A tryptophan on a loop, near several histidines and glutamates, marks the site addressed here on the damage-inducible protein DinB from Actinomycetota. A 68-residue minibinder met this site mainly through its second and third helices. All structures were computed, so every effect on binding is a prediction rather than a measurement.

Target sequence: MSIGMERLLRHMAWANQNTIEHIKSLPEEALKSFATNSEWFVAEILHHIVDSADAYVFRITGEHPNLPGESITEIEKIADLDSLAQQSAVIDAALLDSVKLDDEQLEFTNYSGNLVRRWRSTILSQAIHHATEHRAQISAAIEARGFSPLNLDDLDLWSYETEQG

Starting binder: VRIGNLPARPTAEEFRDAVRFLAAHLPEDRGPHLMTLLKRYERAVAAGDKEKQREVAESIRRVYRRHF

In silico complex, binder last:
């Protein structure tokens, strides 16, 4: 049996939810944290993770998942994170569902308007790496502003596997 | 990519056009994020919310400062 991507996508979904829950536990001003002047706010990063994942689902399936709300919820206050978490769970489940499909090259128009061909596995791998990179960015940003950082060791694959038994 | 010829105190239309141009020339990860910020900026302009308009413009300039 070959090694698949299922565990990676399940971990990503779990880590995304835990990241949102951690930010929900912080004072509302944490949403405007950034590590350096060239970095965007945590609120913007959270929206971007979910919005990008929604775009990846569209590239794979040709459709957006049926989400609560008409667009990915922009984060202005802590309460907005409840809606974002619900949207993220639906989107990440759709990404996970696509691992059942054979790998193939998909055609889509990228952000710049160019028609490109990408393997389904490339798009799924990009979703995993993208969420991971931004999770580290979020942790650094909140710590730089004096808030409790994410414990990235508690959110890694080793911790995920332990939790699953 | 850099924005050319943007005045120090641009009109909302001048700022929008400059930011839209930049977003179209940014990589896959950055372009969509910048367009999200621009949409927030435009909503603030339409609502007459000068404080939010300034706040979003400052965020755009801060994050993408090497392009301005």
């Amino acid at each position: 049996m070959s090694i698949g991507m299922e565990r990676l996508l399940r971990h990503m979904a779990w880590a995304n939810q835990n990241t949102i829950e951690h930010i929900k536990s912080l004072p509302e001003e944490a949403l405007k944290s950034f590590a350096t002047n060239s970095e965007w706010f945590v609120a913007e990063i959270l929206h971007h993770i979910v919005d990008s994942a929604d775009a990846y689902v569209f590239r794979i399936t040709g459709e957006h998942p049926n989400l609560p709300g008409e667009s990915i919820t922009e984060i202005e206050k802590i309460a907005d994170l409840d809606s974002l978490a619900q949207q993220s769970a639906v989107i990440d489940a759709a990404l996970l569902d696509s691992v059942k499909l054979d790998d193939e090259q998909l055609e889509f128009t990228n952000y710049s308007g160019n028609l490109v061909r990408r393997w389904r596995s490339t798009i799924l791998s990009q979703a995993i790496h993208h969420a991971t990179e931004h999770r580290a960015q979020i942790s650094a940003a909140i710590e730089a502003r004096g808030f409790s950082p994410l414990n990235l060791d508690d959110l890694d694959l080793w911790s995920y596997e332990t939790e699953q038994g | 990519v850099r924005i050319g010829n943007l005045p120090a105190r641009p009109t909302a239309e001048e700022f929008r056009d400059a930011v839209r141009f930049l977003a179209a020339h940014l990589p896959e990860d950055r372009g969509p994020h910048l367009m999200t910020l621009l949409k927030r900026y435009e909503r603030a302009v339409a609502a007459g919310d000068k404080e939010k308009q300034r706040e979003v413009a400052e965020s755009i300039r801060r994050v993408y400062r090497r392009h301005f």

Each round made two swaps in the parent, the best binder up to that point.

## Round 1

H33R replaced a helix 2 histidine that lay against target W40 and H48, and L37E a leucine with no steady contact. For binding to the target, the pair was predicted to be detrimental. The variant had no reliable pose, leaving the cause open.

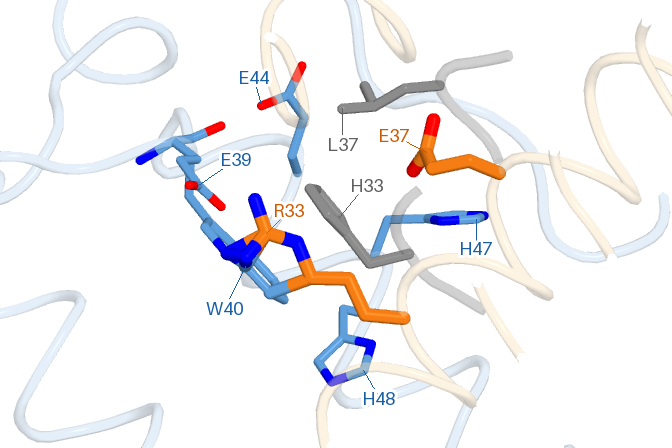
H33R and L37E near target W40, E44 and H48, with old side chains gray, new ones orange and target residues blue. The close-ups each come from a single predicted structure, whose polar contacts are dashed; only those that persist from model to model count as bonds in the text.

## Round 2

E28R reversed a helix 2 charge paired with target R59, while H33F changed the ring resting on target W40 and H48. Swapped into the parent, they greatly impaired modelled binding. No clear pose emerged, though repulsion between the two arginines may have contributed.

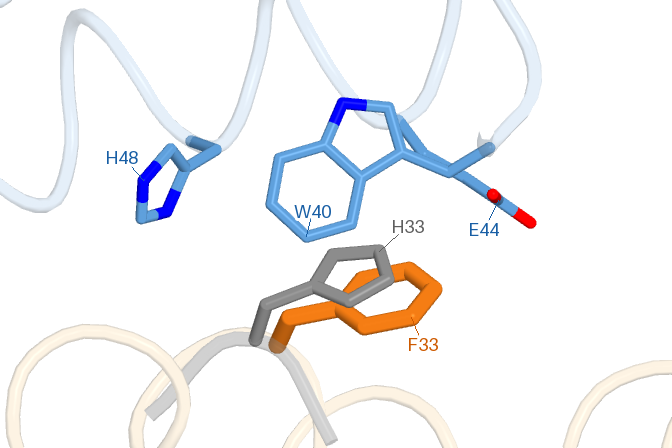
H33F laid onto the parent's pose, beside target W40, E44 and H48.

## Round 3

D29E lengthened a helix 2 aspartate hydrogen-bonded to target H48 and H130. R62F replaced a helix 3 arginine that touched target E39 and F41 and bonded to the E39 backbone. The prediction on this target was a probable impairment. The pose was uncertain, but either swap could have disrupted hydrogen bonds.

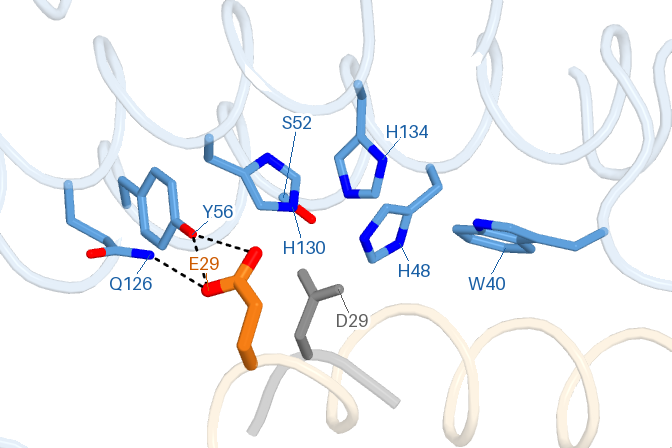
D29E among target W40, H48, H130 and H134.

## Round 4

T36R enlarged a helix 2 threonine that grazed target H47 and D51, and S59N replaced a helix 3 serine hydrogen-bonded to target E44. Predicted binding after these swaps was weaker. No dependable pose explained why, and the starting design remained the parent.

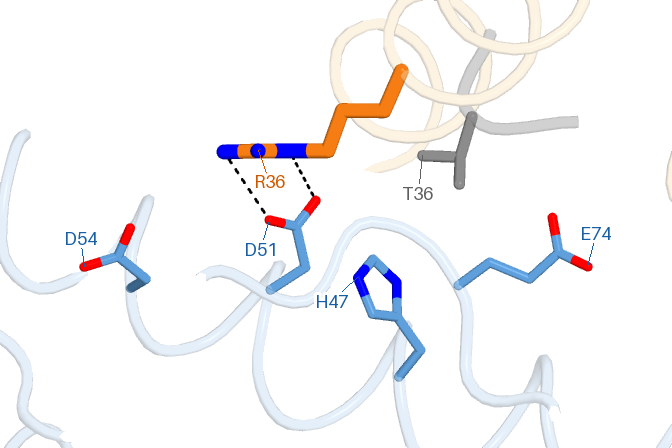
T36R near target H47, D51, D54 and E74.

## Round 5

P32Y replaced a helix 2 proline resting on target Y111, and S59R the serine bonded to target E44. Following these swaps, the target was expected to be bound better than by the parent, and both were carried forward.

The pose shifted. Binder Y32 touched target H48, D51 and Y111 and hydrogen-bonded to D51. Binder R59 formed a salt bridge with target E44, lay against F41 and bonded to the E39 backbone. Elsewhere, binder R62 traded its backbone bond for a salt bridge with target E39, and binder K52 lost its bridge to target E76. A long cation plausibly suited this acidic patch, although neither swap was tested alone.

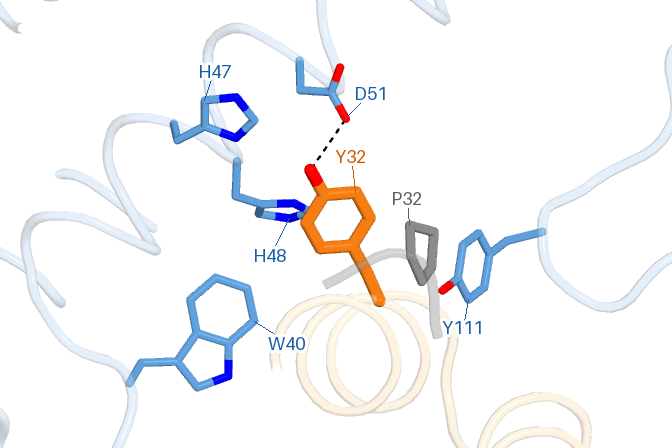
P32Y beside target H48, D51 and Y111.

## Round 6

A24L enlarged a helix 1 alanine that brushed target S112, and L37I reshaped a leucine in faint contact with target E44. Given these swaps, the variant was expected to fall far short of the parent in binding. It could not be placed reliably, and such light contacts did not explain the loss.

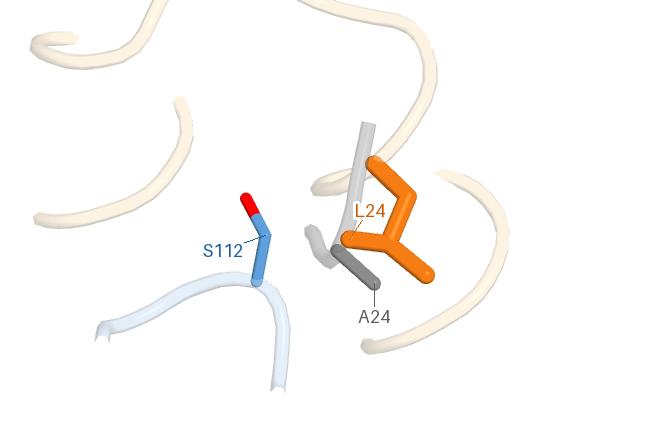
A24L next to target S112.

## Round 7

E28I removed the glutamate that paired with target R59 and touched Y111. V63K put a charge on helix 3 where valine met target E39. For binding, the combination was computed to be strongly detrimental. The pose was unresolved, so the loss of the acidic partner for target R59 was only a possible cause.

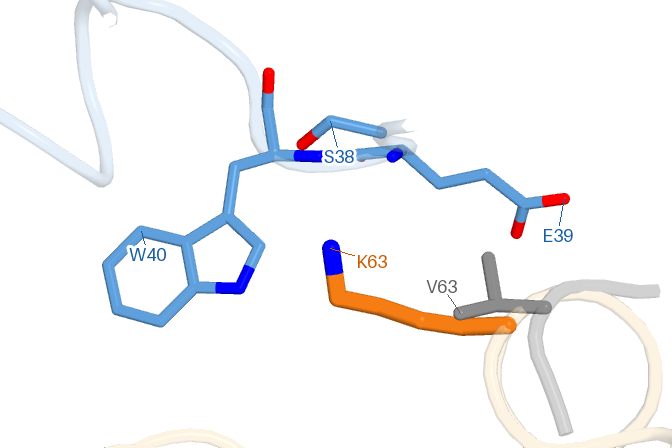
V63K by target S38, E39 and W40.

## Round 8

On helix 2, T36S trimmed a threonine that now had no steady contact, and R40M replaced an arginine salt-bridged to target E44 and E74. Introduced into the parent, the swaps boosted predicted binding, and both were kept.

Binder S36 made no lasting contact, while M40 lay against both glutamates. The salt bridge from binder E28 to target R59 and the hydrogen bond from binder H33 to target E44 disappeared. Methionine may have fitted the glutamates' carbon stems well, but the contacts did not clearly explain the gain.

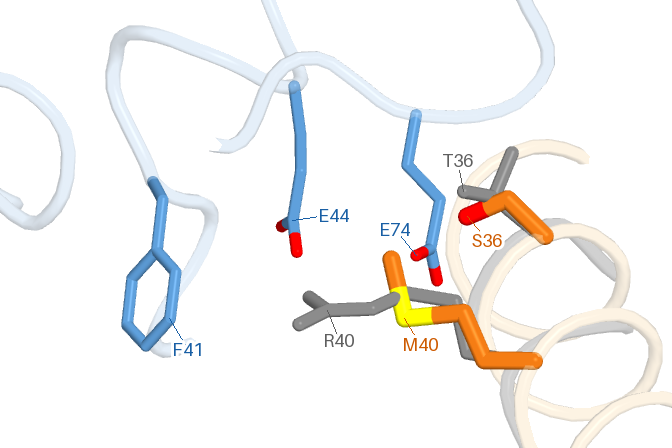
R40M and T36S with target F41, E44 and E74.

## Round 9

Y32G removed the ring that touched target H48 and bonded to D51, and M40K restored a charge where methionine met target E44 and E74. The modelled verdict on this target was a probable impairment.

Binder K40 formed salt bridges with both glutamates, while G32 only skimmed target Y111. Glycine may have cost packing and helix stability, and the added salt bridges did not rescue the pair.

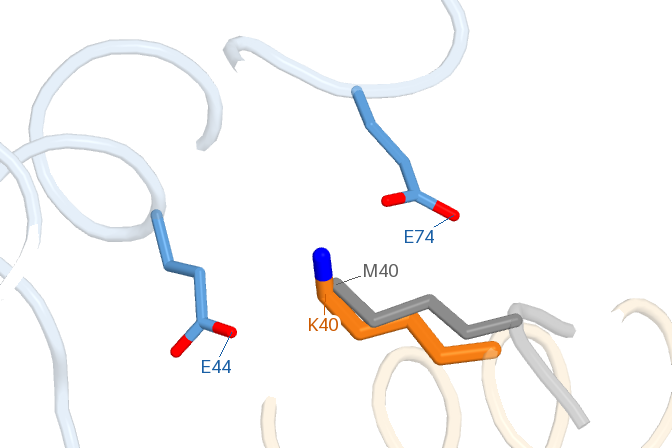
M40K with target E44 and E74.

## Round 10

M35F replaced a helix 2 methionine that grazed target Y111. R59Y removed the binder arginine that bridged to target E39 and E44 and lay against F41. Computed binding after the swaps was much weaker. No trustworthy pose resulted, but tyrosine could not have supplied those salt bridges, a plausible cost.

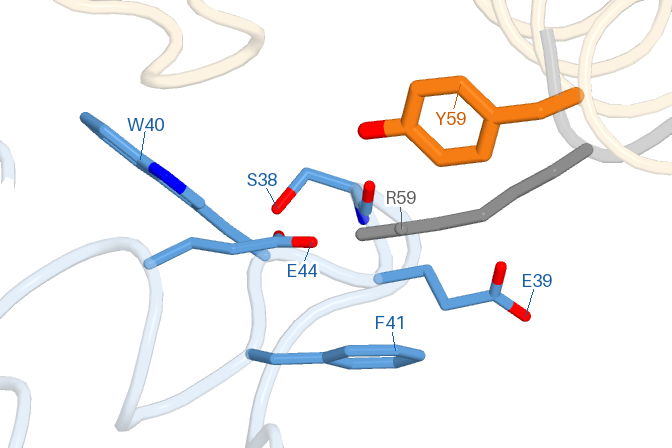
R59Y laid onto the parent's pose, near target E39, F41 and E44.

## Round 11

D29L replaced the aspartate that now touched target W40 and bonded to H48 and H134. R59F replaced the arginine paired with target E39 and E44. Following both, the target was predicted to be bound far worse than by the parent. The variant found no settled pose, perhaps because two polar anchors had become hydrophobic at once.

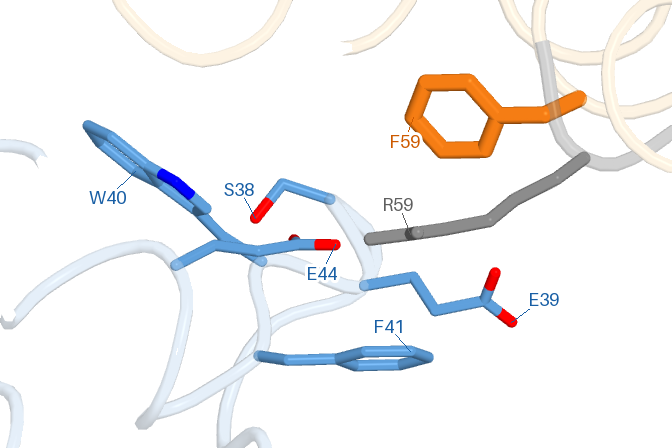
R59F laid onto the parent's pose, near target E39, F41 and E44.

## Round 12

On helix 2, R30E reversed a charge that brushed target S38, and R43N shortened an arginine that touched target T73 and bridged to E74. The variant was expected to roughly equal the parent in binding, and the parent stayed.

Binder E30 had no steady contact and N43 just reached target T73, while binder R66 gained a bond to the backbone of target N37. The salt bridge from position 43 therefore seemed dispensable, or its loss was offset.

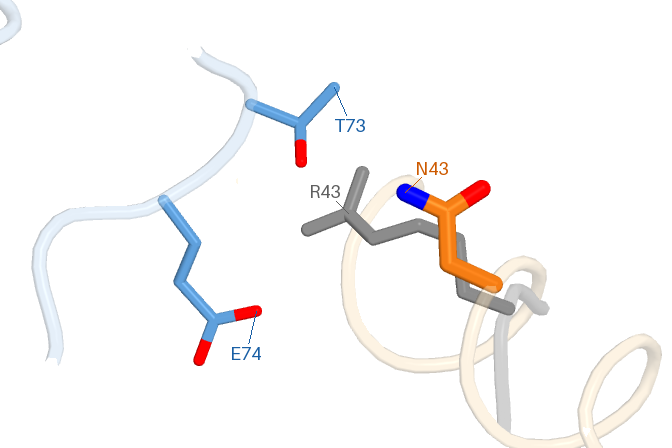
R43N beside target T73 and E74.

## Round 13

D29Y put a large ring in place of the aspartate bonded to target H48 and H134, and M40N shortened the methionine lying on target E44 and E74. For predicted binding, this was severely detrimental. No firm pose was found; tyrosine may have crowded the histidines.

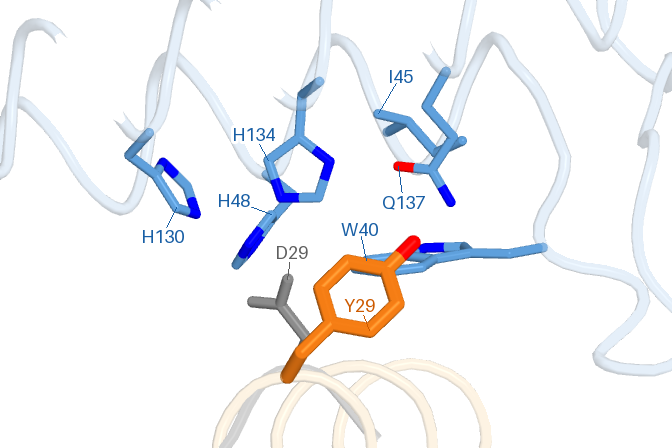
D29Y laid onto the parent's pose, among target W40, H48, H130 and H134.

## Round 14

A23Q enlarged a helix 1 alanine in light contact with target Y111, and R43N again replaced the arginine against target T73 and E74. Made in the parent, these swaps sharply impaired modelled binding and left the pose undefined. Since R43N had been tolerated in round 12, suspicion fell on A23Q, though it was not isolated.

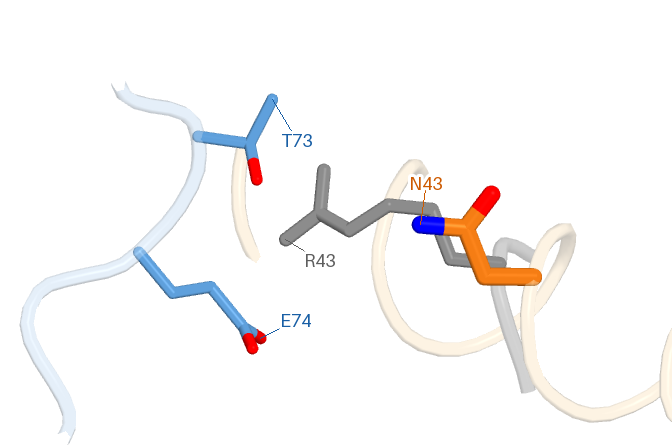
R43N laid onto the parent's pose, beside target T73 and E74.

## Round 15

A23L enlarged the same alanine near target Y111. Y32F removed the hydroxyl from the tyrosine that touched target H48 and bonded to D51. The prediction for this pair was a probable impairment, and a large one. Without a reliable pose, crowding at binder position 23 could not be separated from the missing hydroxyl.

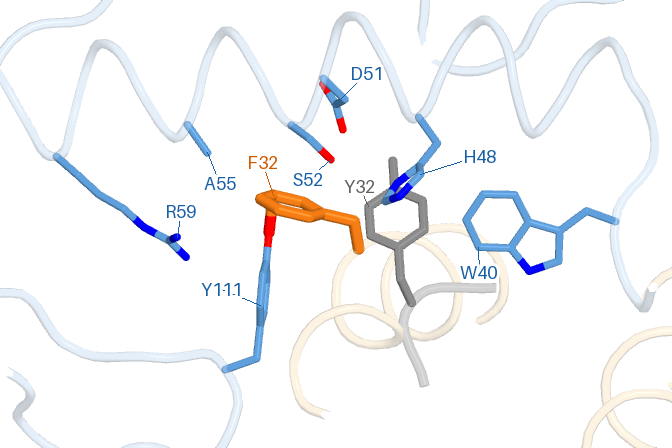
Y32F near target H48, D51 and Y111.

## Round 16

R59L and R62N removed two helix 3 arginines, both salt-bridged to target E39 and the first also to E44. Expected binding afterward was far weaker.

In a shifted pose, binder L59 merely rested on target E39, N62 had no steady partner, and binder M40 left target E44 and E74 for F41. Losing both charges probably loosened the hold on the acidic patch.

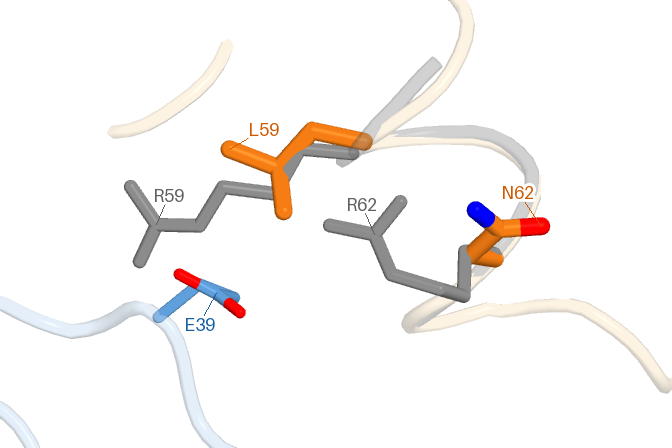
R59L and R62N by target E39, with the parent laid onto the new pose.

## Round 17

Y32A cut back the tyrosine that touched target H48 and bonded to D51. R43K replaced the arginine that met target T73 and bridged to E74. Following these swaps, the target was predicted to be bound far better than by the parent, and both were kept.

Binder A32 sat against target Y111, and binder K43 against target T73. Binder E28 regained its salt bridge with target R59, and binder H33 its hydrogen bond to target E44, although binder R59 lost its bridge to target E39. Alanine may have let helix 2 seat better while supporting it as glycine could not, but the two swaps were not separated.

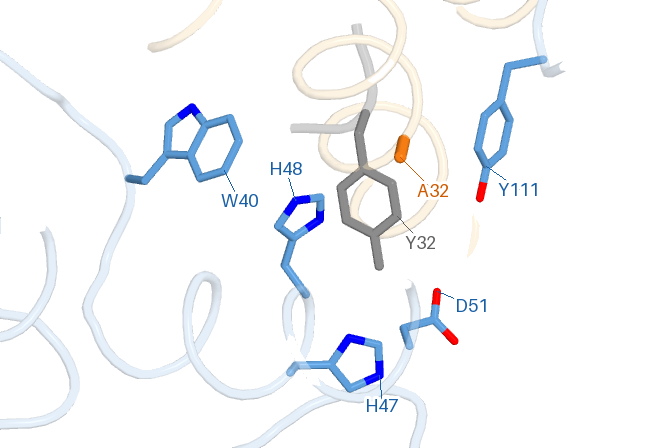
Y32A near target W40, H48, D51 and Y111.

## The final design

The round 17 variant was best overall, with far better predicted binding than the start and a confidently modelled interface. It carried P32A, T36S, R40M, R43K and S59R.

Final binder: VRIGNLPARPTAEEFRDAVRFLAAHLPEDRGAHLMSLLKMYEKAVAAGDKEKQREVAERIRRVYRRHF

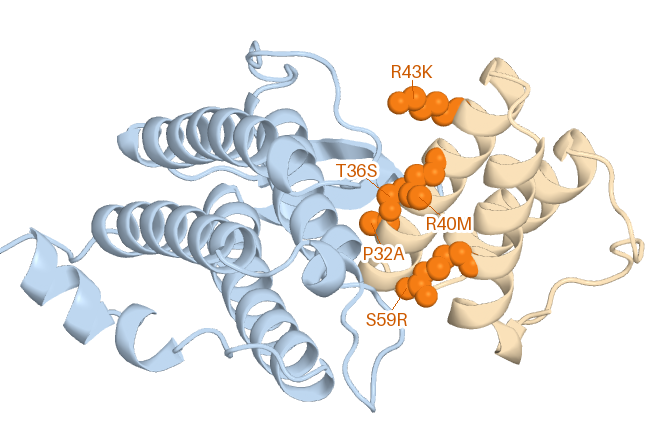
The final complex, with the target pale blue, the binder pale orange and side chains that differ from the start as orange spheres.

Because swaps came in pairs, the preferences at single positions remained inferences. On helix 2, the predictions favored a short acid at binder position 29, bonding to target H48, H130 and H134, and a glutamate at 28 facing target R59. They also favored histidine at 33, against target W40 and bonded to E44. On helix 3, they favored arginine at 59, reaching target E44, F41 and the E39 backbone.

Around these anchors, the best model relied largely on packing: binder A32 and M35 on target Y111, L37 on target E44, M40 on target T73 and E74, and K43 on target T73. Extra salt bridges did not guarantee better predicted binding. The predictions disfavored variants that enlarged binder A23 or A24, put glycine at 32, replaced E28, D29 or H33, or exchanged the arginine at 59 for an aromatic or aliphatic side chain.